The surface that this nanobody came to cover, on a DUF4258 domain-containing protein from a Candidatus Melainabacteria bacterium, lay near the target's N terminus. It took in a strand residue, a helix, a short loop and the beginning of the next helix.

Target sequence: MDFSSIDFRLHAVQRMYERGITTVDVKEVMKNGKIIEQYLDDKPFPSYLISGFINEKSLHIVVAIDNKTKKAIIITVYEPDPKLWQAGFEKRR

Starting nanobody: QVQLQESGGGLVQAGGSLRLSCKASGITLSTYDTTWYRQAPGKERELVALILDGILQMTVDSVKGRFTISRDNVQNTVYLEMNNLKPEDTAVYYCNARRISTLEDYWGQGTQVTVSS

Structure prediction before any mutation:
Amino acid sequence: MDFSSIDFRLHAVQRMYERGITTVDVKEVMKNGKIIEQYLDDKPFPSYLISGFINEKSLHIVVAIDNKTKKAIIITVYEPDPKLWQAGFEKRR
Amino acid sequence: QVQLQESGGGLVQAGGSLRLSCKASGITLSTYDTTWYRQAPGKERELVALILDGILQMTVDSVKGRFTISRDNVQNTVYLEMNNLKPEDTAVYYCNARRISTLEDYWGQGTQVTVSS
């Protein structure tokens, strides 16, 4: 992914606040995480599901990329549910 | 000893404006998540606006475009600028400073905002 700035949607900020996830945590996963799903037909911009770890906590980020402005828009952030994701949190059950 | 002191509440007519202040002592607000909550009579306390991680400013949809949160690091004070006030904004407004990494959670005493029709 190619981006030069990060914006946050309200829903993402609320989830970060509720779970004690910092902007540093999000930036770390955006830099070093793995794209595990791609939604290239999403409107208005293509979006991606990124999986990474902060310490031992697994984190998923849904991000849209405005390729013209190189803006990453954080749509939501969550800890993946082990009932829905296989171990490692990269594949759905 | 940590204190958060809210001020700036009062009675205002619908369409009016108020600016709430929350001055902190005993902590440096820029290292905390700072939040404004409100509680109307008979309702649960609800989030209104926050500054996450000292830098990311957000407001909830019901007040978006009308309320703005900001912080003055020199004054160690968080503000809530409230414009185009409506009767449904009537509540006690509380300031909160929280830092999960240190398990700190501080609340102010609240300031009453009353918006008359």

Nothing here was measured: all structures and binding effects were computational predictions. Residues are numbered sequentially along each chain, not by an antibody scheme. A script chose the substitutions, all in the binder, and each mutant was built from and compared with the current lead, initially the starting nanobody.

## Mutant 1: D33K/I100L

D33K reversed a charge in CDR1, and I100L moved a side-chain branch in CDR3. Neither original residue had assignable contacts, because the starting nanobody could not be placed reliably on the target. The mutant was predicted to bind more weakly. Its placement was also uncertain, leaving no structural explanation.

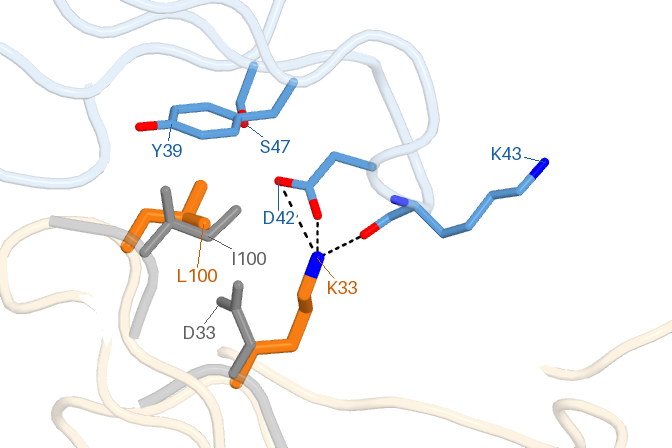
D33K and I100L near target Y39, D42, K43 and S47, with the old binder overlaid on the new pose, old side chains in gray, new ones in orange and target residues in blue. Dashes in these pictures mark polar contacts in a single prediction; some don't hold up in repeat predictions, and the text doesn't count them.

## Mutant 2: D53H/N96R

D53H removed an acid from CDR2, while N96R replaced a small CDR3 amide with a long cation; the original partners of both were unknown. Predicted binding was reduced. No dependable binding mode emerged to show whether charge or size was responsible.

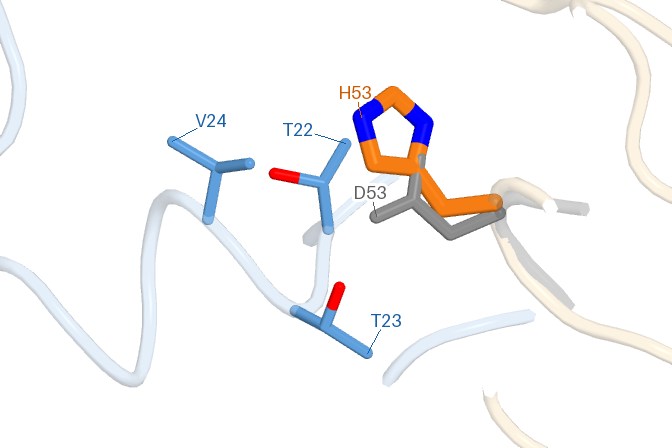
D53H beside target T22, T23 and V24.

## Mutant 3: L52W/L56M

Two CDR2 leucines, with no established contacts, became a bulky tryptophan and a flexible methionine. This mutant underperformed in silico. Its orientation on the target remained unresolved, as did the cause.

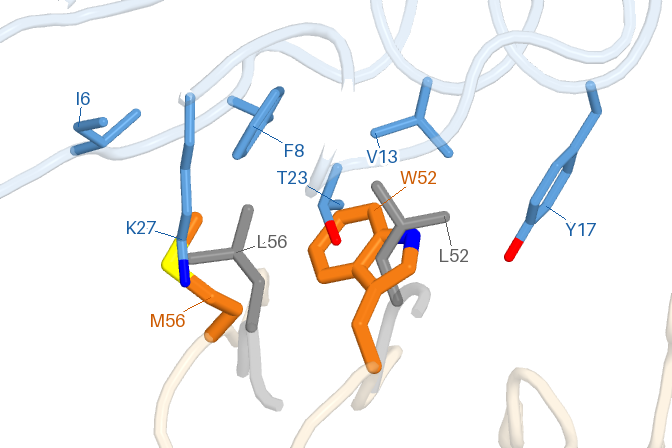
L52W and L56M with target residues including F8, V13, Y17 and T23.

## Mutant 4: T59W/I100L

T59W put a large aromatic ring in CDR2, accompanied by I100L in CDR3. What the old residues touched was undetermined. The pair was predicted to destabilize the complex, again without a credible geometry. I100L had now appeared in two unfavorable mutants, but never alone, so it could not be blamed.

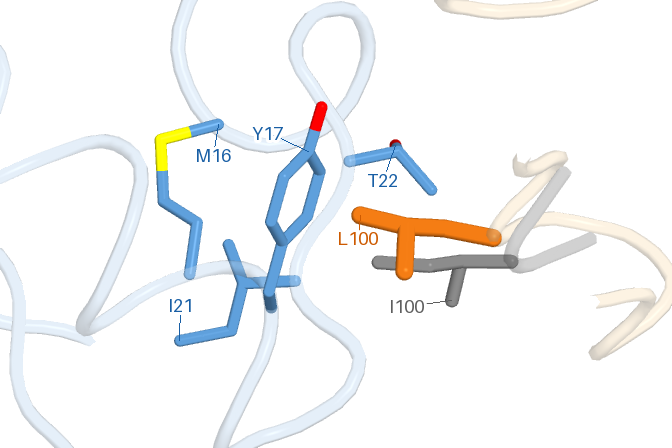
I100L near target M16, Y17, I21 and T22.

## Mutant 5: L56F/M58S

Within CDR2, L56F introduced a ring and M58S shortened a hydrophobic chain to a small polar one, both at positions without known partners. The combination was expected to reduce affinity. The model was too uncertain to say why.

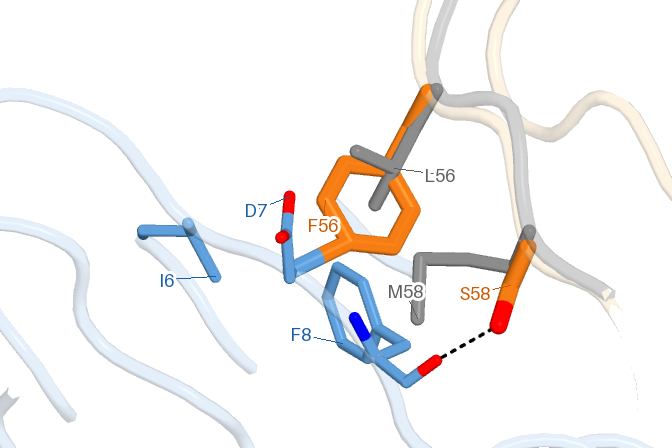
L56F and M58S with target I6, D7 and F8.

## Mutant 6: D33N/L56G

D33N neutralized the CDR1 acid while preserving its shape, and L56G removed a CDR2 side chain. Contacts for both original residues were still undefined. Predicted binding was essentially unchanged, and no clear docking arrangement appeared. The starting nanobody remained the current lead.

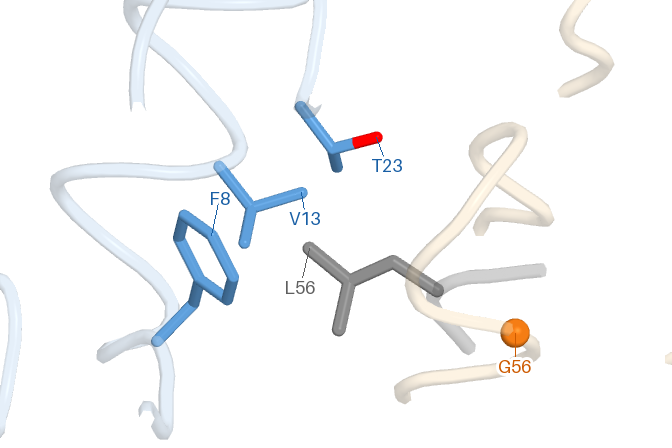
L56G beside target F8, V13 and T23.

## Mutant 7: D33N/M58S

D33N and M58S, each previously tried with a substitution at position 56, were now combined. Neither the aspartate nor the methionine had a known partner. The mutant was predicted to bind more tightly and became the current lead.

A defined interface appeared, with binder N33 against target Y17 and binder S58 against target V13, one helical turn away. A neutral amide may have been easier to bury beside the tyrosine than a carboxylate, and serine may have let the helix approach more closely. Neither substitution was tested alone, so the credit belonged to the pair.

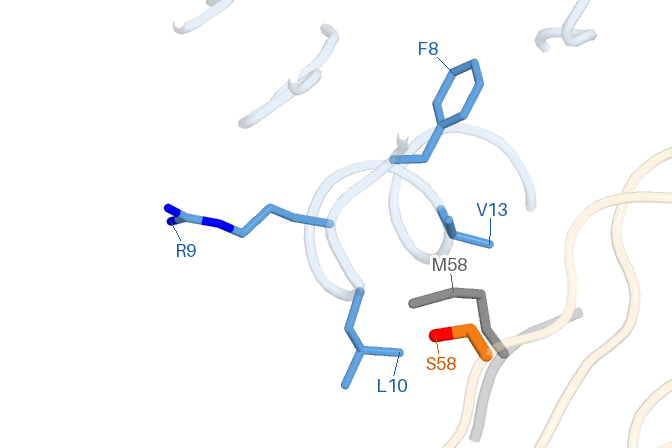
M58S with target F8, R9, L10 and V13.

## Mutant 8: T59A/R98W

T59A trimmed a CDR2 threonine that only grazed target L10, and R98W replaced a CDR3 arginine that lay against target Y17. Predicted binding was greatly reduced, and the binder no longer settled into a reliable position. A rigid indole may have been unable to follow arginine's flexible path alongside the tyrosine, although T59A could also have contributed.

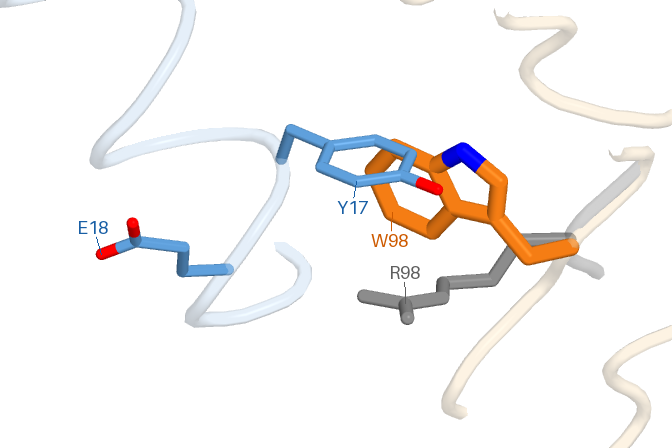
R98W near target Y17 and E18.

## Mutant 9: L52M/L56G

L52M altered a leucine nestled against target V13, M16 and Y17, while L56G removed one that covered target F8, V13 and T23. The mutant was predicted to bind more weakly, and its contacts could no longer be assigned. Lost hydrophobic packing and a looser CDR2 were plausible causes. L56G had been part of a neutral pair in mutant 6, but there had been no defined interface to lose then.

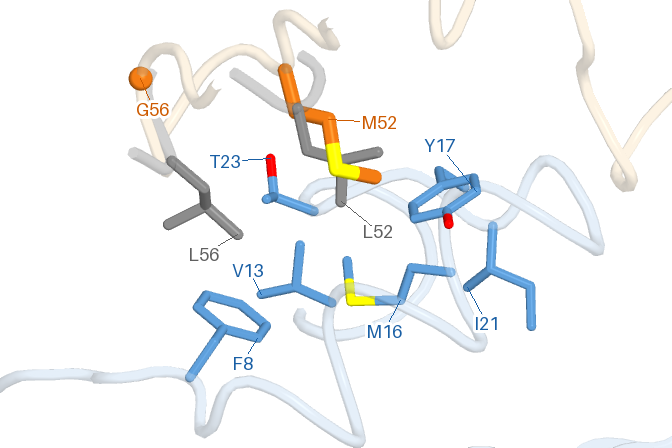
L52M and L56G among target F8, V13, M16, Y17, I21 and T23.

## Mutant 10: T31D/T34S

Two CDR1 threonines, neither in sustained contact with the target, became aspartate and serine. The mutant outperformed the current lead in silico by a wide margin, and both substitutions were carried forward.

Binder D31 still had no steady partner, and S34 only brushed target Y17. Elsewhere, binder L50 gained packing against target Q14 and Y17, while binder D53 lost its packing against target T22. The direct contacts did not explain so large a gain. An indirect effect, perhaps a shift in CDR1 that reseated the binder on the helix, seemed more likely.

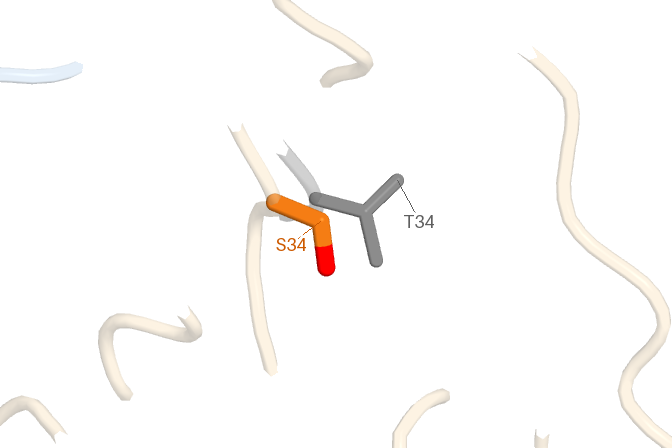
T34S, with no target residue near enough to be shown.

## Mutant 11: S34T/S58P

S34T restored threonine at the fringe of target Y17, and S58P replaced the serine resting on target V13. Together they were predicted to destabilize the complex.

T34 kept the marginal contact, and P58 reached target L10 as well as V13. However, binder L50 lost its packing with target Y17, and binder D53 returned to target T22. This partial reversal of the previous rearrangement suggested a role for serine at position 34, although proline's backbone constraint could equally have caused the decline.

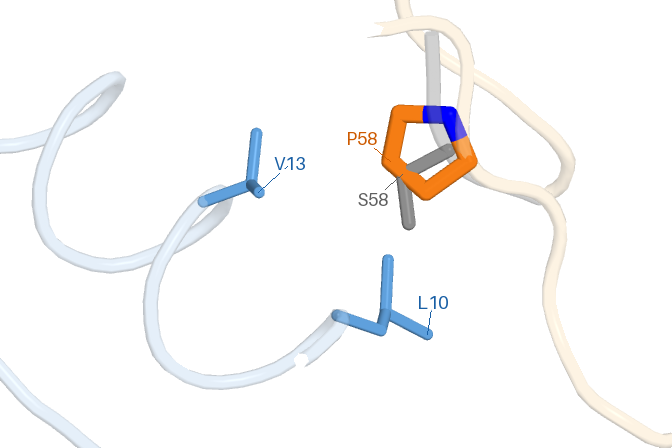
S58P beside target L10 and V13.

## Mutant 12: L56I/R98L

L56I changed the branching of the leucine on target F8, V13 and T23. R98L put a shorter, uncharged chain in place of the arginine on target Y17. The pair was expected to reduce affinity sharply, and no trustworthy pose survived. Both mutants lacking R98 had fared very poorly, which pointed to the arginine's importance, though each carried a second substitution.

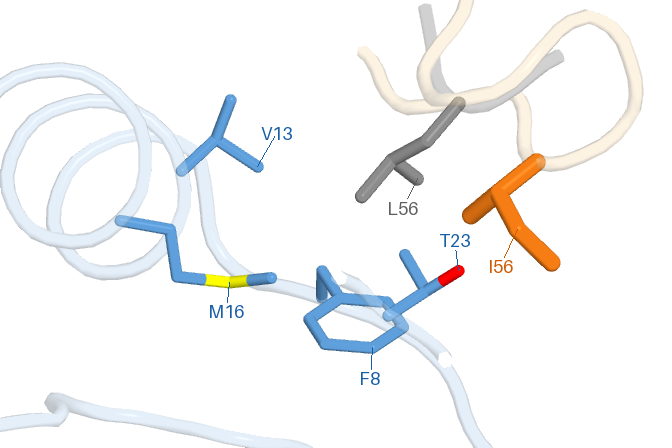
L56I with target F8, V13, M16 and T23.

## Mutant 13: N33M/S58T

N33M exchanged the amide against target Y17 for a longer nonpolar chain, and S58T added a methyl group beside target V13. This mutant was predicted to bind far more weakly. The interface lost its definition, possibly because larger side chains crowded the two positions whose substitution had first established it.

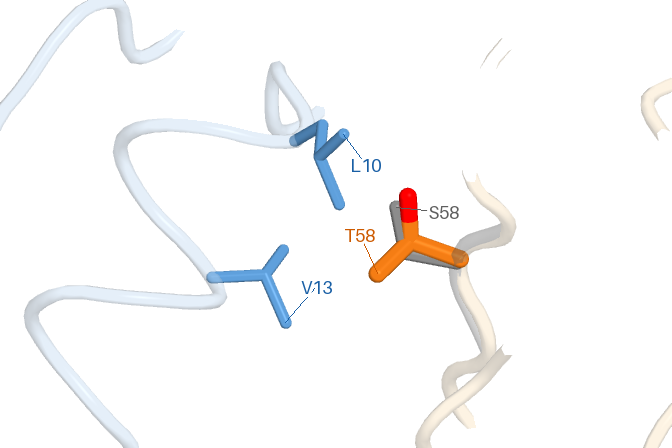
S58T near target L10 and V13.

## Mutant 14: S58Y/L103G

S58Y enlarged the serine on target V13, while L103G removed a CDR3 side chain that leaned on target R19. The mutant underperformed badly in silico.

Y58 contacted target L10 and V13, but G103 had no lasting partner. Binder L50 lost its packing with target Q14 and Y17, as did binder L56 with target V13, while binder D53 regained target T22. The new ring may have wedged CDR2 away from the helix, compounding the loss of the CDR3 contact.

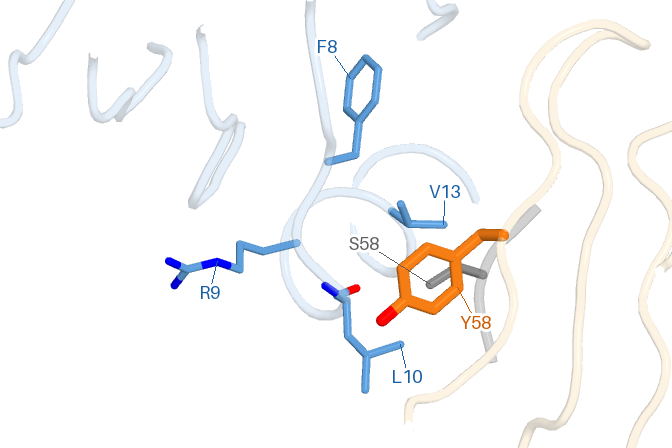
S58Y with target F8, R9, L10 and V13.

## Mutant 15: L56W/N96I

L56W enlarged the leucine on target F8, V13 and T23, and N96I replaced an asparagine hydrogen-bonded to target Y17. These substitutions were predicted to destabilize the complex severely.

W56 retained F8 and T23 but not V13. I96, whose side chain cannot hydrogen-bond, merely skimmed Y17, and the binder's framework residue L47 lost its packing against target Q14. An unsatisfied tyrosine hydroxyl and an oversized indole were both plausible penalties.

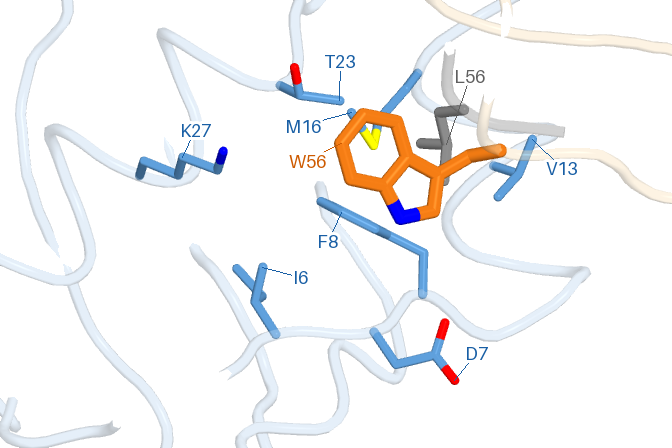
L56W among target residues including F8, V13, M16 and T23.

## Mutant 16: L52I/Q57T

L52I reshaped the leucine against target V13, M16 and Y17, and Q57T shortened a CDR2 residue with no persistent contact. Predicted binding was improved, and the mutant became the current lead.

I52 kept the same partners and T57 gained none, but binder L56 now also reached target M16. The two β-branched residues may have firmed up CDR2 and tightened its hydrophobic packing; their separate contributions were unknown.

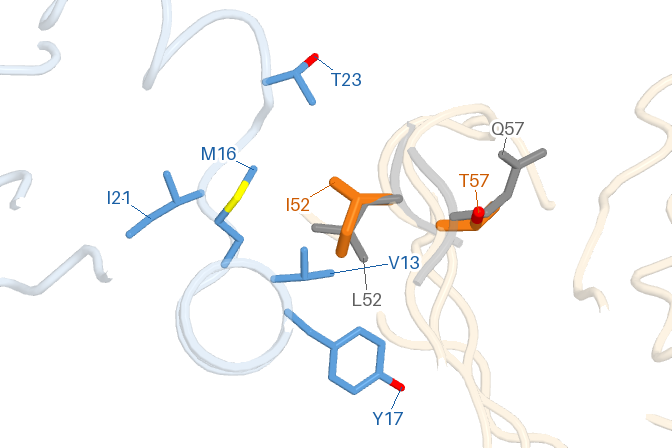
L52I and Q57T with target V13, M16, Y17, I21 and T23.

## What the predictions favored

Mutant 16 was the best design overall, carrying T31D/D33N/T34S/L52I/Q57T/M58S. It was predicted to bind far more tightly than the starting nanobody, although confidence in its modelled interface was only moderate.

Final nanobody: QVQLQESGGGLVQAGGSLRLSCKASGITLSDYNSTWYRQAPGKERELVALIIDGILTSTVDSVKGRFTISRDNVQNTVYLEMNNLKPEDTAVYYCNARRISTLEDYWGQGTQVTVSS

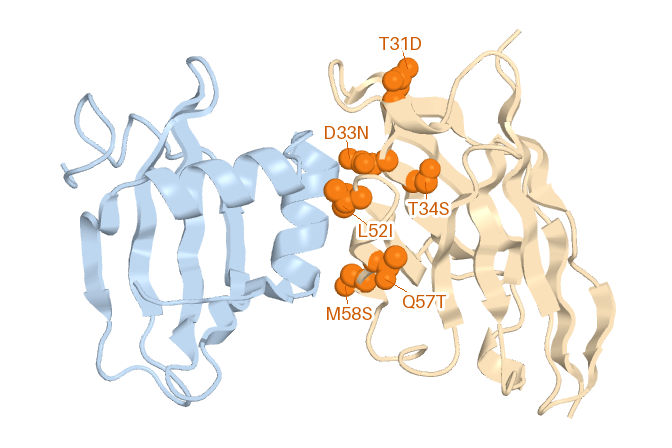
The final complex, with the target in pale blue, the binder in pale orange and side chains that differ from the start as orange spheres.

The predictions favored a binder that surrounded target Y17 with both packing and polar partners. Binder N33, L50, I52 and R98 lay against the tyrosine, while the small polar residues T35 and N96 hydrogen-bonded to it.

Next to it, the hydrophobic patch of target F8, V13 and M16 suited medium-sized aliphatic side chains at binder positions 50, 52 and 56, with a small serine at 58 beside target L10 and V13. Around this core, binder D53 hydrogen-bonded to the backbone and side chain of target T23, binder L47 met target Q14, and binder L103 rested on target E18 and R19. Binder D31 and S34 were favored as a pair despite making almost no direct contact.

With the caveat that every substitution was tested in a pair, the predictions argued against replacing R98, making positions 33 or 96 hydrophobic, exchanging S58 for proline or anything bulkier, placing aromatic rings at 52 or 56, and cutting the contacting leucines at 56 or 103 down to glycine.